# Editing an antibody Fv against a putative bacterial transcriptional regulator

A lysine stood out at this site, sitting in a loop between helices with hydrophobic side chains nearby. It belonged to the target, a putative bacterial transcriptional regulator, and the binder was an antibody Fv. All structures here were computed, and each change in binding reflects a model's judgment of the interface rather than a measurement.

Target sequence: MEAVREPAPVAKPARGSKKSRARSRSGIEPNNVRKLRQEAMMSKAELARRAGVSPLTIDRVEAGCPCRMDTKRKILEALGLKPSARAEVWPDIDAQS

Starting design: VH: EVQLVQSGAEVKKPGESLRISCKGSGYNNNNYYSEWVRQMPGKGLEWMGDIALYISRKNYSPSFQGHVTISADKSISTAYLQWSSLKASDTAMYYCARTSRTPGGVAEYWGQGTLVTVSS VL: DIVMTQTPLSLPVTPGEPASISCKSSQSLLDEFDGKDLLTWYLQKPGQSPQLLIYWATNRASGVPDRFSGSGSGTDFTLKISRVEAEDVGVYYCQNEHGRRRTFGQGTKLEIK

Folding the sequences together gives this model.
């Protein structure tokens, strides 16, 4: 396993009124999306296009915002990884299921 | 029809470099992983590693990490396996295979094999 | 890494009789993402490239005769041939997929005795 670093602490926006943005530390999903994207020399926009998601979605995921399993599957594939490798991107994914 | 055609048999001496190839046809290029499998004379199959052609992400078996280089040229649908300095123990049959996204990334398509013989 | 243990390593069979090959993994191969066991069976006939037989532990690949069946889940898997034919001779391999890696079993050489 490549050296996995905890993503940088999410710089929290001004406290928003939306439930999905007002979260405790337990609502953060540490991941290696930024690291793996950069290893592949991809911009956020390139990853978003390959995954079929918006660039905002990539920004949010890299900042540690939780996302649906469907989105995780799309990002994994766009990073050139099979679903079986998901824990290398989201280290806690199978512990929470 | 999906086809994988590998480069021809090679006879080399220890210390020489070598690159063998696996060219695919009959499929689109953005959904496949190319895999390399070694079979030493009289022995079983050994998974060496793979590459996601569309972004060139490669993965190696620990046994082959640092011993070979896997690469690809997606513009010609070709994967490569390369040694910088061959050893006699590299004498083997080398297969490429490609997964499809359905069913679940298994190696459905296989090349014919490339026999590499390394002897002094 | 996952260790795959295949038994027996040599399997002589009388034509027309059943055959059974075991494959055990050191860790569960159940992929909770898709609910499938990521265990694959291949056959390598003499002088040929490997060919896919069974994927997801139990699903026959296109063109594979009904006499081949796969079973098991988690860590214990079995390939069965209900009635061995001469064309079934070769080496049978199980293979896992776990993380970014794959591992073959040692192979089972099926022969007609």
């Amino acid at each position: 396993m490549e050296a996995v670093r905890e993503p940088a602490p999410v710089a929290k926006p001004a406290r928003g009124s939306k439930k999905s943005r007002a979260r405790s530390r337990s609502g953060i999903e540490p991941n290696n999306v930024r690291k793996l994207r950069q290893e592949a020399m991809m911009s956020k926009a390139e990853l978003a296009r390959r995954a079929g998601v918006s660039p905002l979605t990539i920004d949010r995921v890299e900042a540690g915002c939780p996302c649906r399993m469907d989105t995780k599957r799309k990002i994994l594939e766009a990073l050139g990884l099979k679903p079986s490798a998901r824990a290398e991107v989201w280290p806690d994914i199978d512990a929470q299921s | 029809e999906v086809q994988l055609v590998q480069s021809g048999a090679e006879v080399k001496k220890p210390g020489e470099s070598l690159r063998i190839s696996c060219k695919g046809s009959g499929y689109n290029n953005n959904n496949y992983y190319s895999e390399w499998v070694r079979q030493m004379p009289g022995k079983g199959l050994e998974w060496m590693g793979d590459i996601a052609l569309y972004i060139s992400r490669k993965n190696y078996s620990p046994s082959f990490q640092g011993h070979v280089t896997i690469s690809a040229d997606k513009s010609i649908s070709t994967a490569y396996l390369q040694w910088s300095s061959l050893k006699a123990s590299d004498t083997a049959m080398y297969y490429c295979a490609r997964t499809s996204r359905t069913p679940g990334g298994v190696a459905e398509y296989w090349g014919q094999g490339t026999l590499v013989t390394v002897s002094s | 890494d996952i260790v795959m243990t295949q038994t027996p390593l040599s399997l002589p069979v009388t034509p027309g009789e059943p055959a059974s090959i075991s494959c055990k993994s050191s860790q569960s191969l159940l992929d909770e993402f898709d609910g499938k066991d990521l265990l694959t069976w291949y056959l390598q006939k003499p002088g040929q490239s490997p060919q896919l037989l069974i994927y997801w532990a139990t699903n026959r690949a296109s063109g594979v005769p009904d006499r081949f069946s796969g079973s098991g889940s988690g860590t214990d898997f079995t390939l069965k041939i209900s009635r061995v034919e001469a064309e079934d001779v070769g080496v049978y391999y199980c293979q896992n997929e776990h993380g970014r890696r794959r591992t073959f079993g040692q192979g089972t050489k099926l022969e007609i005795k």

Numbering runs sequentially along each chain, and binder residues are labelled heavy or light. At the start, that lysine, target K82, formed salt bridges with heavy E35 and D50, while light F33 lay against target M69, R73, L76, P83 and R86.

## Light E97→W

Light E97→W was a probable impairment, and a large one. In CDR-L3, the glutamate had rested against target S84 and hydrogen-bonded to it. The variant could not be placed reliably on the target, suggesting that a bulky indole was a poor substitute for this hydrogen-bond acceptor.

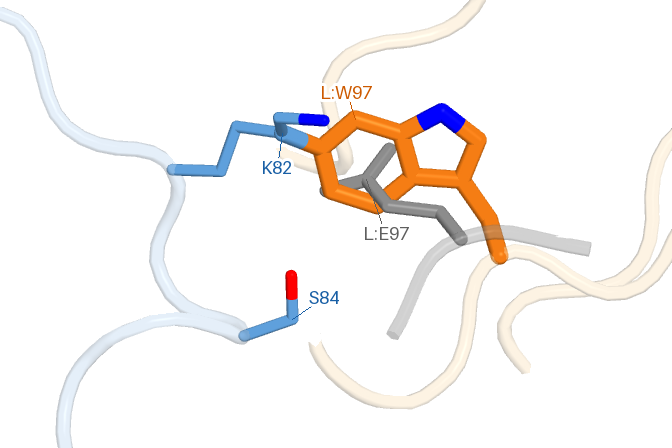
Light E97→W near target K82 and S84, with the old side chain gray, the new one orange and target residues blue. Only one of the repeated predictions is pictured each time, with dashes for its possible hydrogen bonds; the text goes by what most predictions agree on, which may be fewer bonds.

## Heavy Y33→D, heavy R101→E and light D31→Y

With these edits, the complex was predicted to form far less readily. Heavy Y33 had lain against target G80 and K82 and hydrogen-bonded to the L81 backbone. Light D31 had paired with target R86, while heavy R101 had no regular partner. No trustworthy pose emerged, and the blame could not be divided.

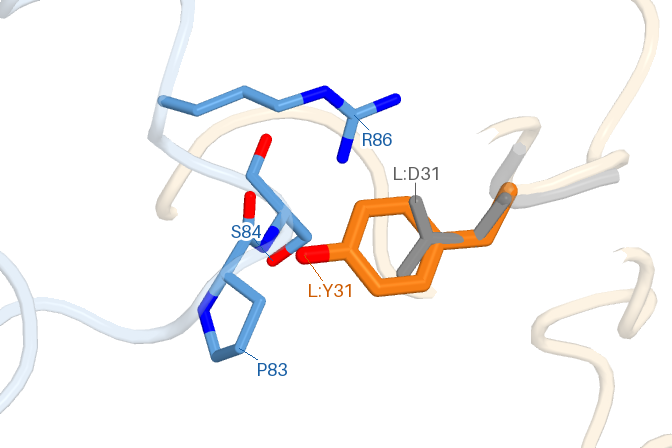
Light D31→Y near target P83, S84 and R86, with the variant laid onto the earlier pose.

## Heavy Y33→E and heavy R57→G

The modeled complex suggested that these edits left binding about unchanged. Heavy E33 traded the tyrosine's backbone hydrogen bond for a salt bridge to target K82. Glycine in CDR-H2 gave up the arginine's contacts with target L36, E39, L79 and L81, and the pose shifted. Gains and losses may have cancelled, and the starting design remained the running best.

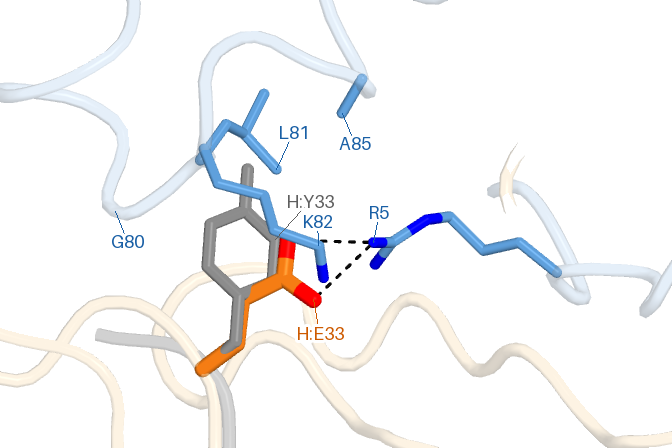
Heavy Y33→E near target G80, L81 and K82, with the old binder laid onto the new pose.

## Light D31→E, light E97→S and light G99→Y

With these edits, the binder likely ranked far below the running best. Light D31 had paired with target R86, and light E97 and the G99 backbone had both hydrogen-bonded to target S84. The variant had no dependable pose. Disturbing the S84 contacts was a plausible cause, though no edit was isolated.

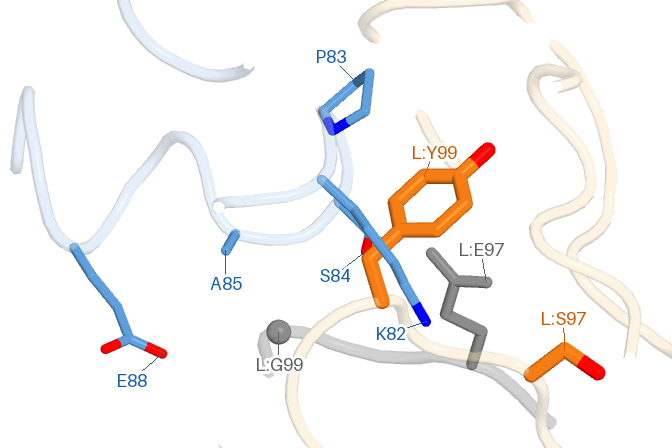
Light G99→Y and E97→S near target K82, P83 and S84, with the variant laid onto the earlier pose.

## Heavy I55→V, light E32→S and light L38→Q

Against the running best, this variant won on predicted affinity. Heavy I55 had pressed against target M42, L79 and G80, which the shorter valine only grazed. Light S32 removed a negative charge near target D94, and light Q38 gave up a faint contact with target S84. Relief of charge repulsion may have helped, but no edit could be credited alone. All three were carried forward.

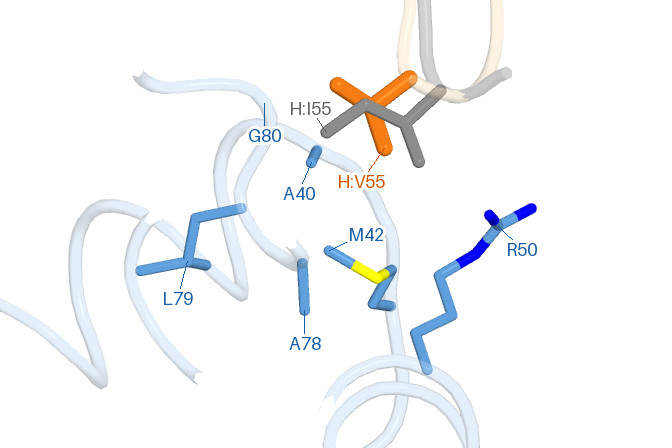
Heavy I55→V near target M42, L79 and G80.

## Heavy R57→L and heavy R101→N

Relative to the running best, these edits made the predicted interaction stronger. Heavy R57 had paired with target E39 and hydrogen-bonded to the L36 and L79 backbones; leucine instead lay against target E88. Heavy Y54 gained contact with target M42 and L79, while heavy position 101 stayed unengaged. The arginine's polar bonds appeared dispensable, although the source of the gain was unresolved. Both edits were kept.

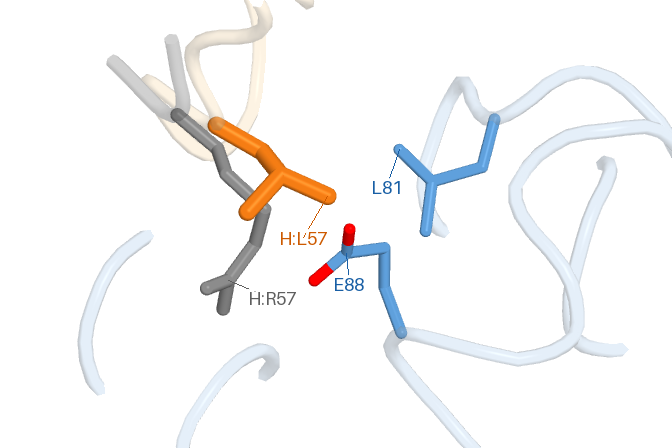
Heavy R57→L near target L81 and E88, with the old binder laid onto the new pose.

## Heavy Y32→D

Heavy Y32→D was a probable wash for predicted binding. Neither residue at this CDR-H1 position held a lasting contact with the target, which presumably explained the tolerance. The running best stood.

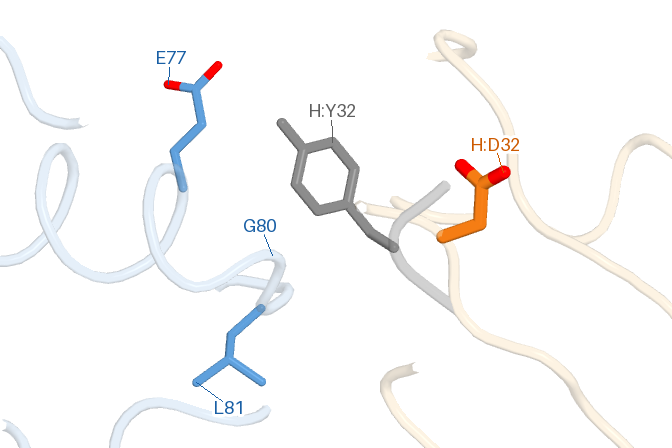
Heavy Y32→D with target E77, G80 and L81.

## Light R102→E

After light R102→E, the complex was expected to form about as readily. The edit turned a like-charge encounter with target K82 into a salt bridge. However, light R100 lost its salt bridge to target E88 and now sat near K82 itself, perhaps offsetting the benefit. The edit was not kept.

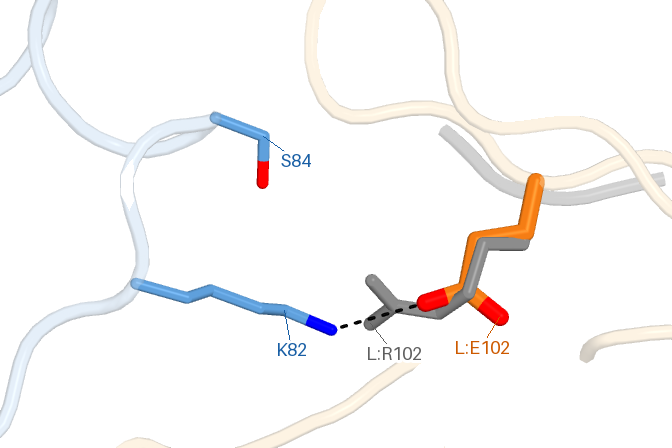
Light R102→E near target K82 and S84.

## Light E97→L

The model suggested that light E97→L loosened binding. By now the glutamate both paired with target K82 and hydrogen-bonded to target S84. Leucine could do neither and merely brushed S84, and heavy Y33 lost a hydrogen bond to the K82 backbone. Together with the tryptophan result, this pointed to a need for the carboxylate, beyond simple fit. The glutamate stayed.

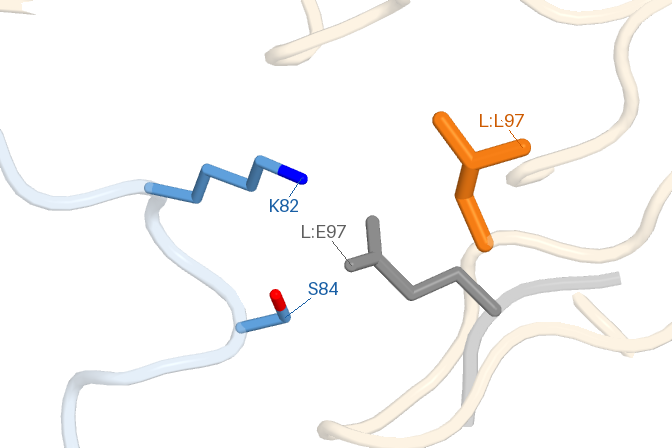
Light E97→L near target K82 and S84.

## Heavy Y54→L

With heavy Y54→L, the binder was predicted to rank above the running best. The CDR-H2 tyrosine had touched target A40, M42 and L79 and hydrogen-bonded to target R50. Leucine kept only A40 and L79. Heavy S56 gained contact with target E39, while heavy E35 lost its bridge to K82. A compact aliphatic side chain may have suited this nonpolar patch, though the contacts alone did not explain the gain. This became the running best.

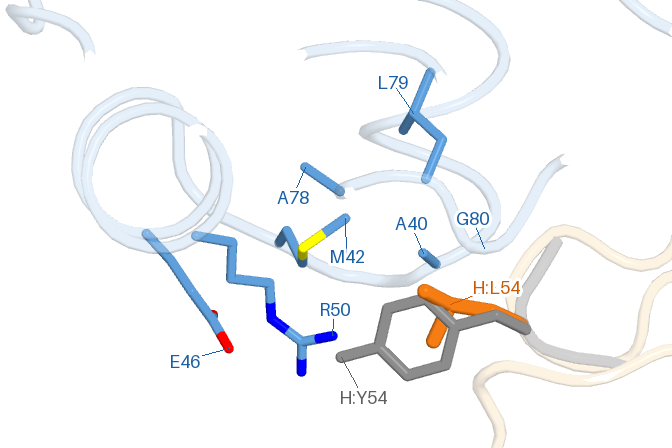
Heavy Y54→L near target A40, M42, R50 and L79.

## Heavy T99→S and light G99→Q

This variant roughly tied the running best on predicted affinity. In CDR-H3, heavy S99 made a hydrogen bond to target K82 that threonine had lacked, while light Q99 lost glycine's by-then faint contact with target S84. The lysine also swapped salt-bridge partners, from light E97 to heavy E35, an apparently even exchange. Neither edit was kept.

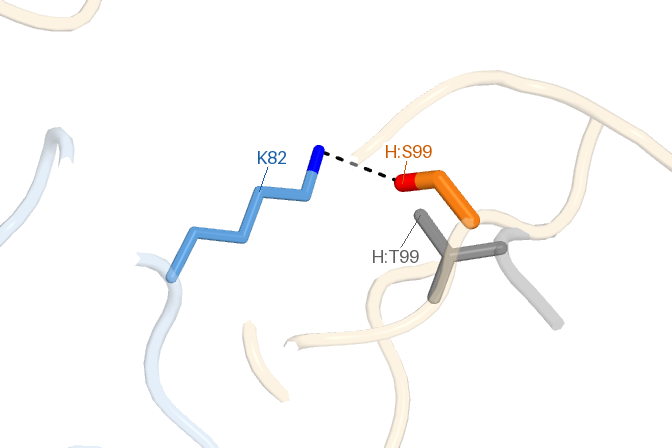
Heavy T99→S near target K82.

## Heavy S56→L, heavy T102→S and light D34→V

These edits made the computed interaction neither stronger nor weaker. Heavy L56 lost serine's contact with target E39, and heavy position 102 remained unengaged. Light D34 had already lost its original bridge to target R73, and valine there reached target P83. The small changes may have balanced, and none was carried forward.

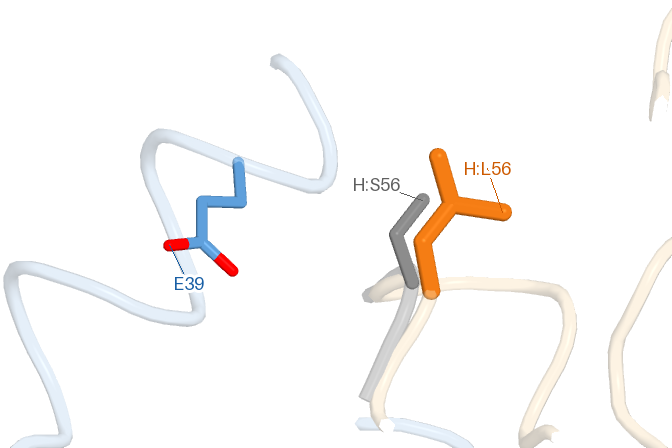
Heavy S56→L near target E39.

## Heavy G104→I and light D34→V

This pair was a probable wash in the model. Light V34 again met target P83, while heavy I104 lost glycine's slight contact with target K82. The lysine gained a bridge to heavy D50 but lost its hydrogen bond to the heavy G105 backbone. The running best was unchanged.

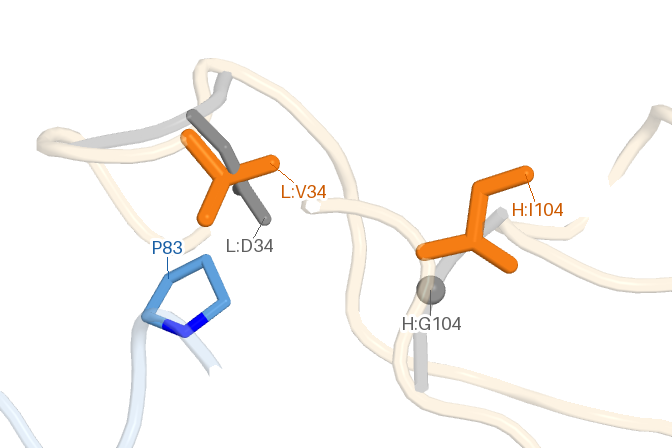
Light D34→V and heavy G104→I with target P83.

## Heavy G105→Q

With heavy G105→Q, the complex was predicted to form about as readily. Glutamine preserved the backbone hydrogen bond to target K82 and added contact with it, and heavy E35 regained its bridge. Further contacts with this well-surrounded lysine seemed to add little, and glycine was retained.

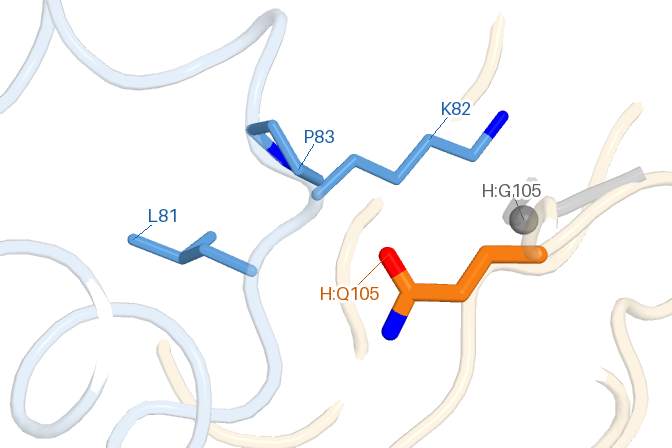
Heavy G105→Q near target L81, K82 and P83.

## Heavy G105→V, light D31→N and light E97→Y

The modeled complex suggested that these edits greatly loosened binding. Heavy V105 lost the backbone bond to target K82, and neutral light N31 lost the bridge to target R86. Light Y97 only skimmed target S84, giving up the hydrogen bond there and the bridge to K82. Earlier results made the glutamate's loss a likely contributor, but the shares were unknown.

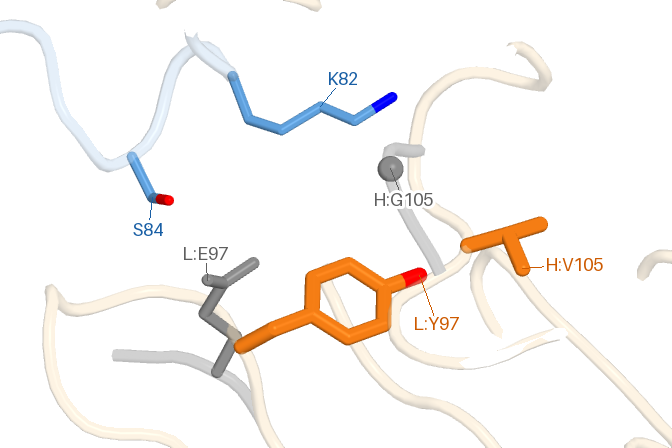
Light E97→Y and heavy G105→V near target K82 and S84.

## The overall best design

The best design carried heavy Y54→L, I55→V, R57→L and R101→N, with light E32→S and L38→Q. It was predicted to bind far better than the start, with a confidently modeled interface.

Final design: VH: EVQLVQSGAEVKKPGESLRISCKGSGYNNNNYYSEWVRQMPGKGLEWMGDIALLVSLKNYSPSFQGHVTISADKSISTAYLQWSSLKASDTAMYYCARTSNTPGGVAEYWGQGTLVTVSS VL: DIVMTQTPLSLPVTPGEPASISCKSSQSLLDSFDGKDQLTWYLQKPGQSPQLLIYWATNRASGVPDRFSGSGSGTDFTLKISRVEAEDVGVYYCQNEHGRRRTFGQGTKLEIK

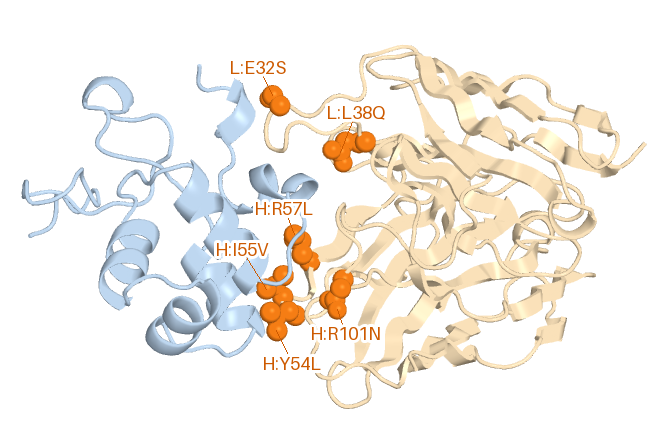
The whole final complex, with the target pale blue, the binder pale orange and side chains that differ from the start as orange spheres.

## What this target wants from a binder

The predictions favored glutamate at light 97, facing target K82 and S84; every variant replacing it fared worse. They also favored keeping aspartate at light 31 opposite target R86, although that position was never edited alone. Light F33 supplied an aromatic ring for the patch around target M69, L76 and P83, and light R100 paired with target E88, but neither was varied. Heavy Y33 and the heavy G105 backbone helped hold K82.

In CDR-H2, the predictions favored modest aliphatic side chains: leucine at heavy 54 against target A40 and L79 and, with less direct evidence, valine at heavy 55 and leucine at heavy 57. They argued against hydrophobic or aromatic residues at light 97 and, tentatively, against an acid at light 32 near target D94. Adding partners for K82 brought no predicted gain, plausibly because new contacts often displaced old ones.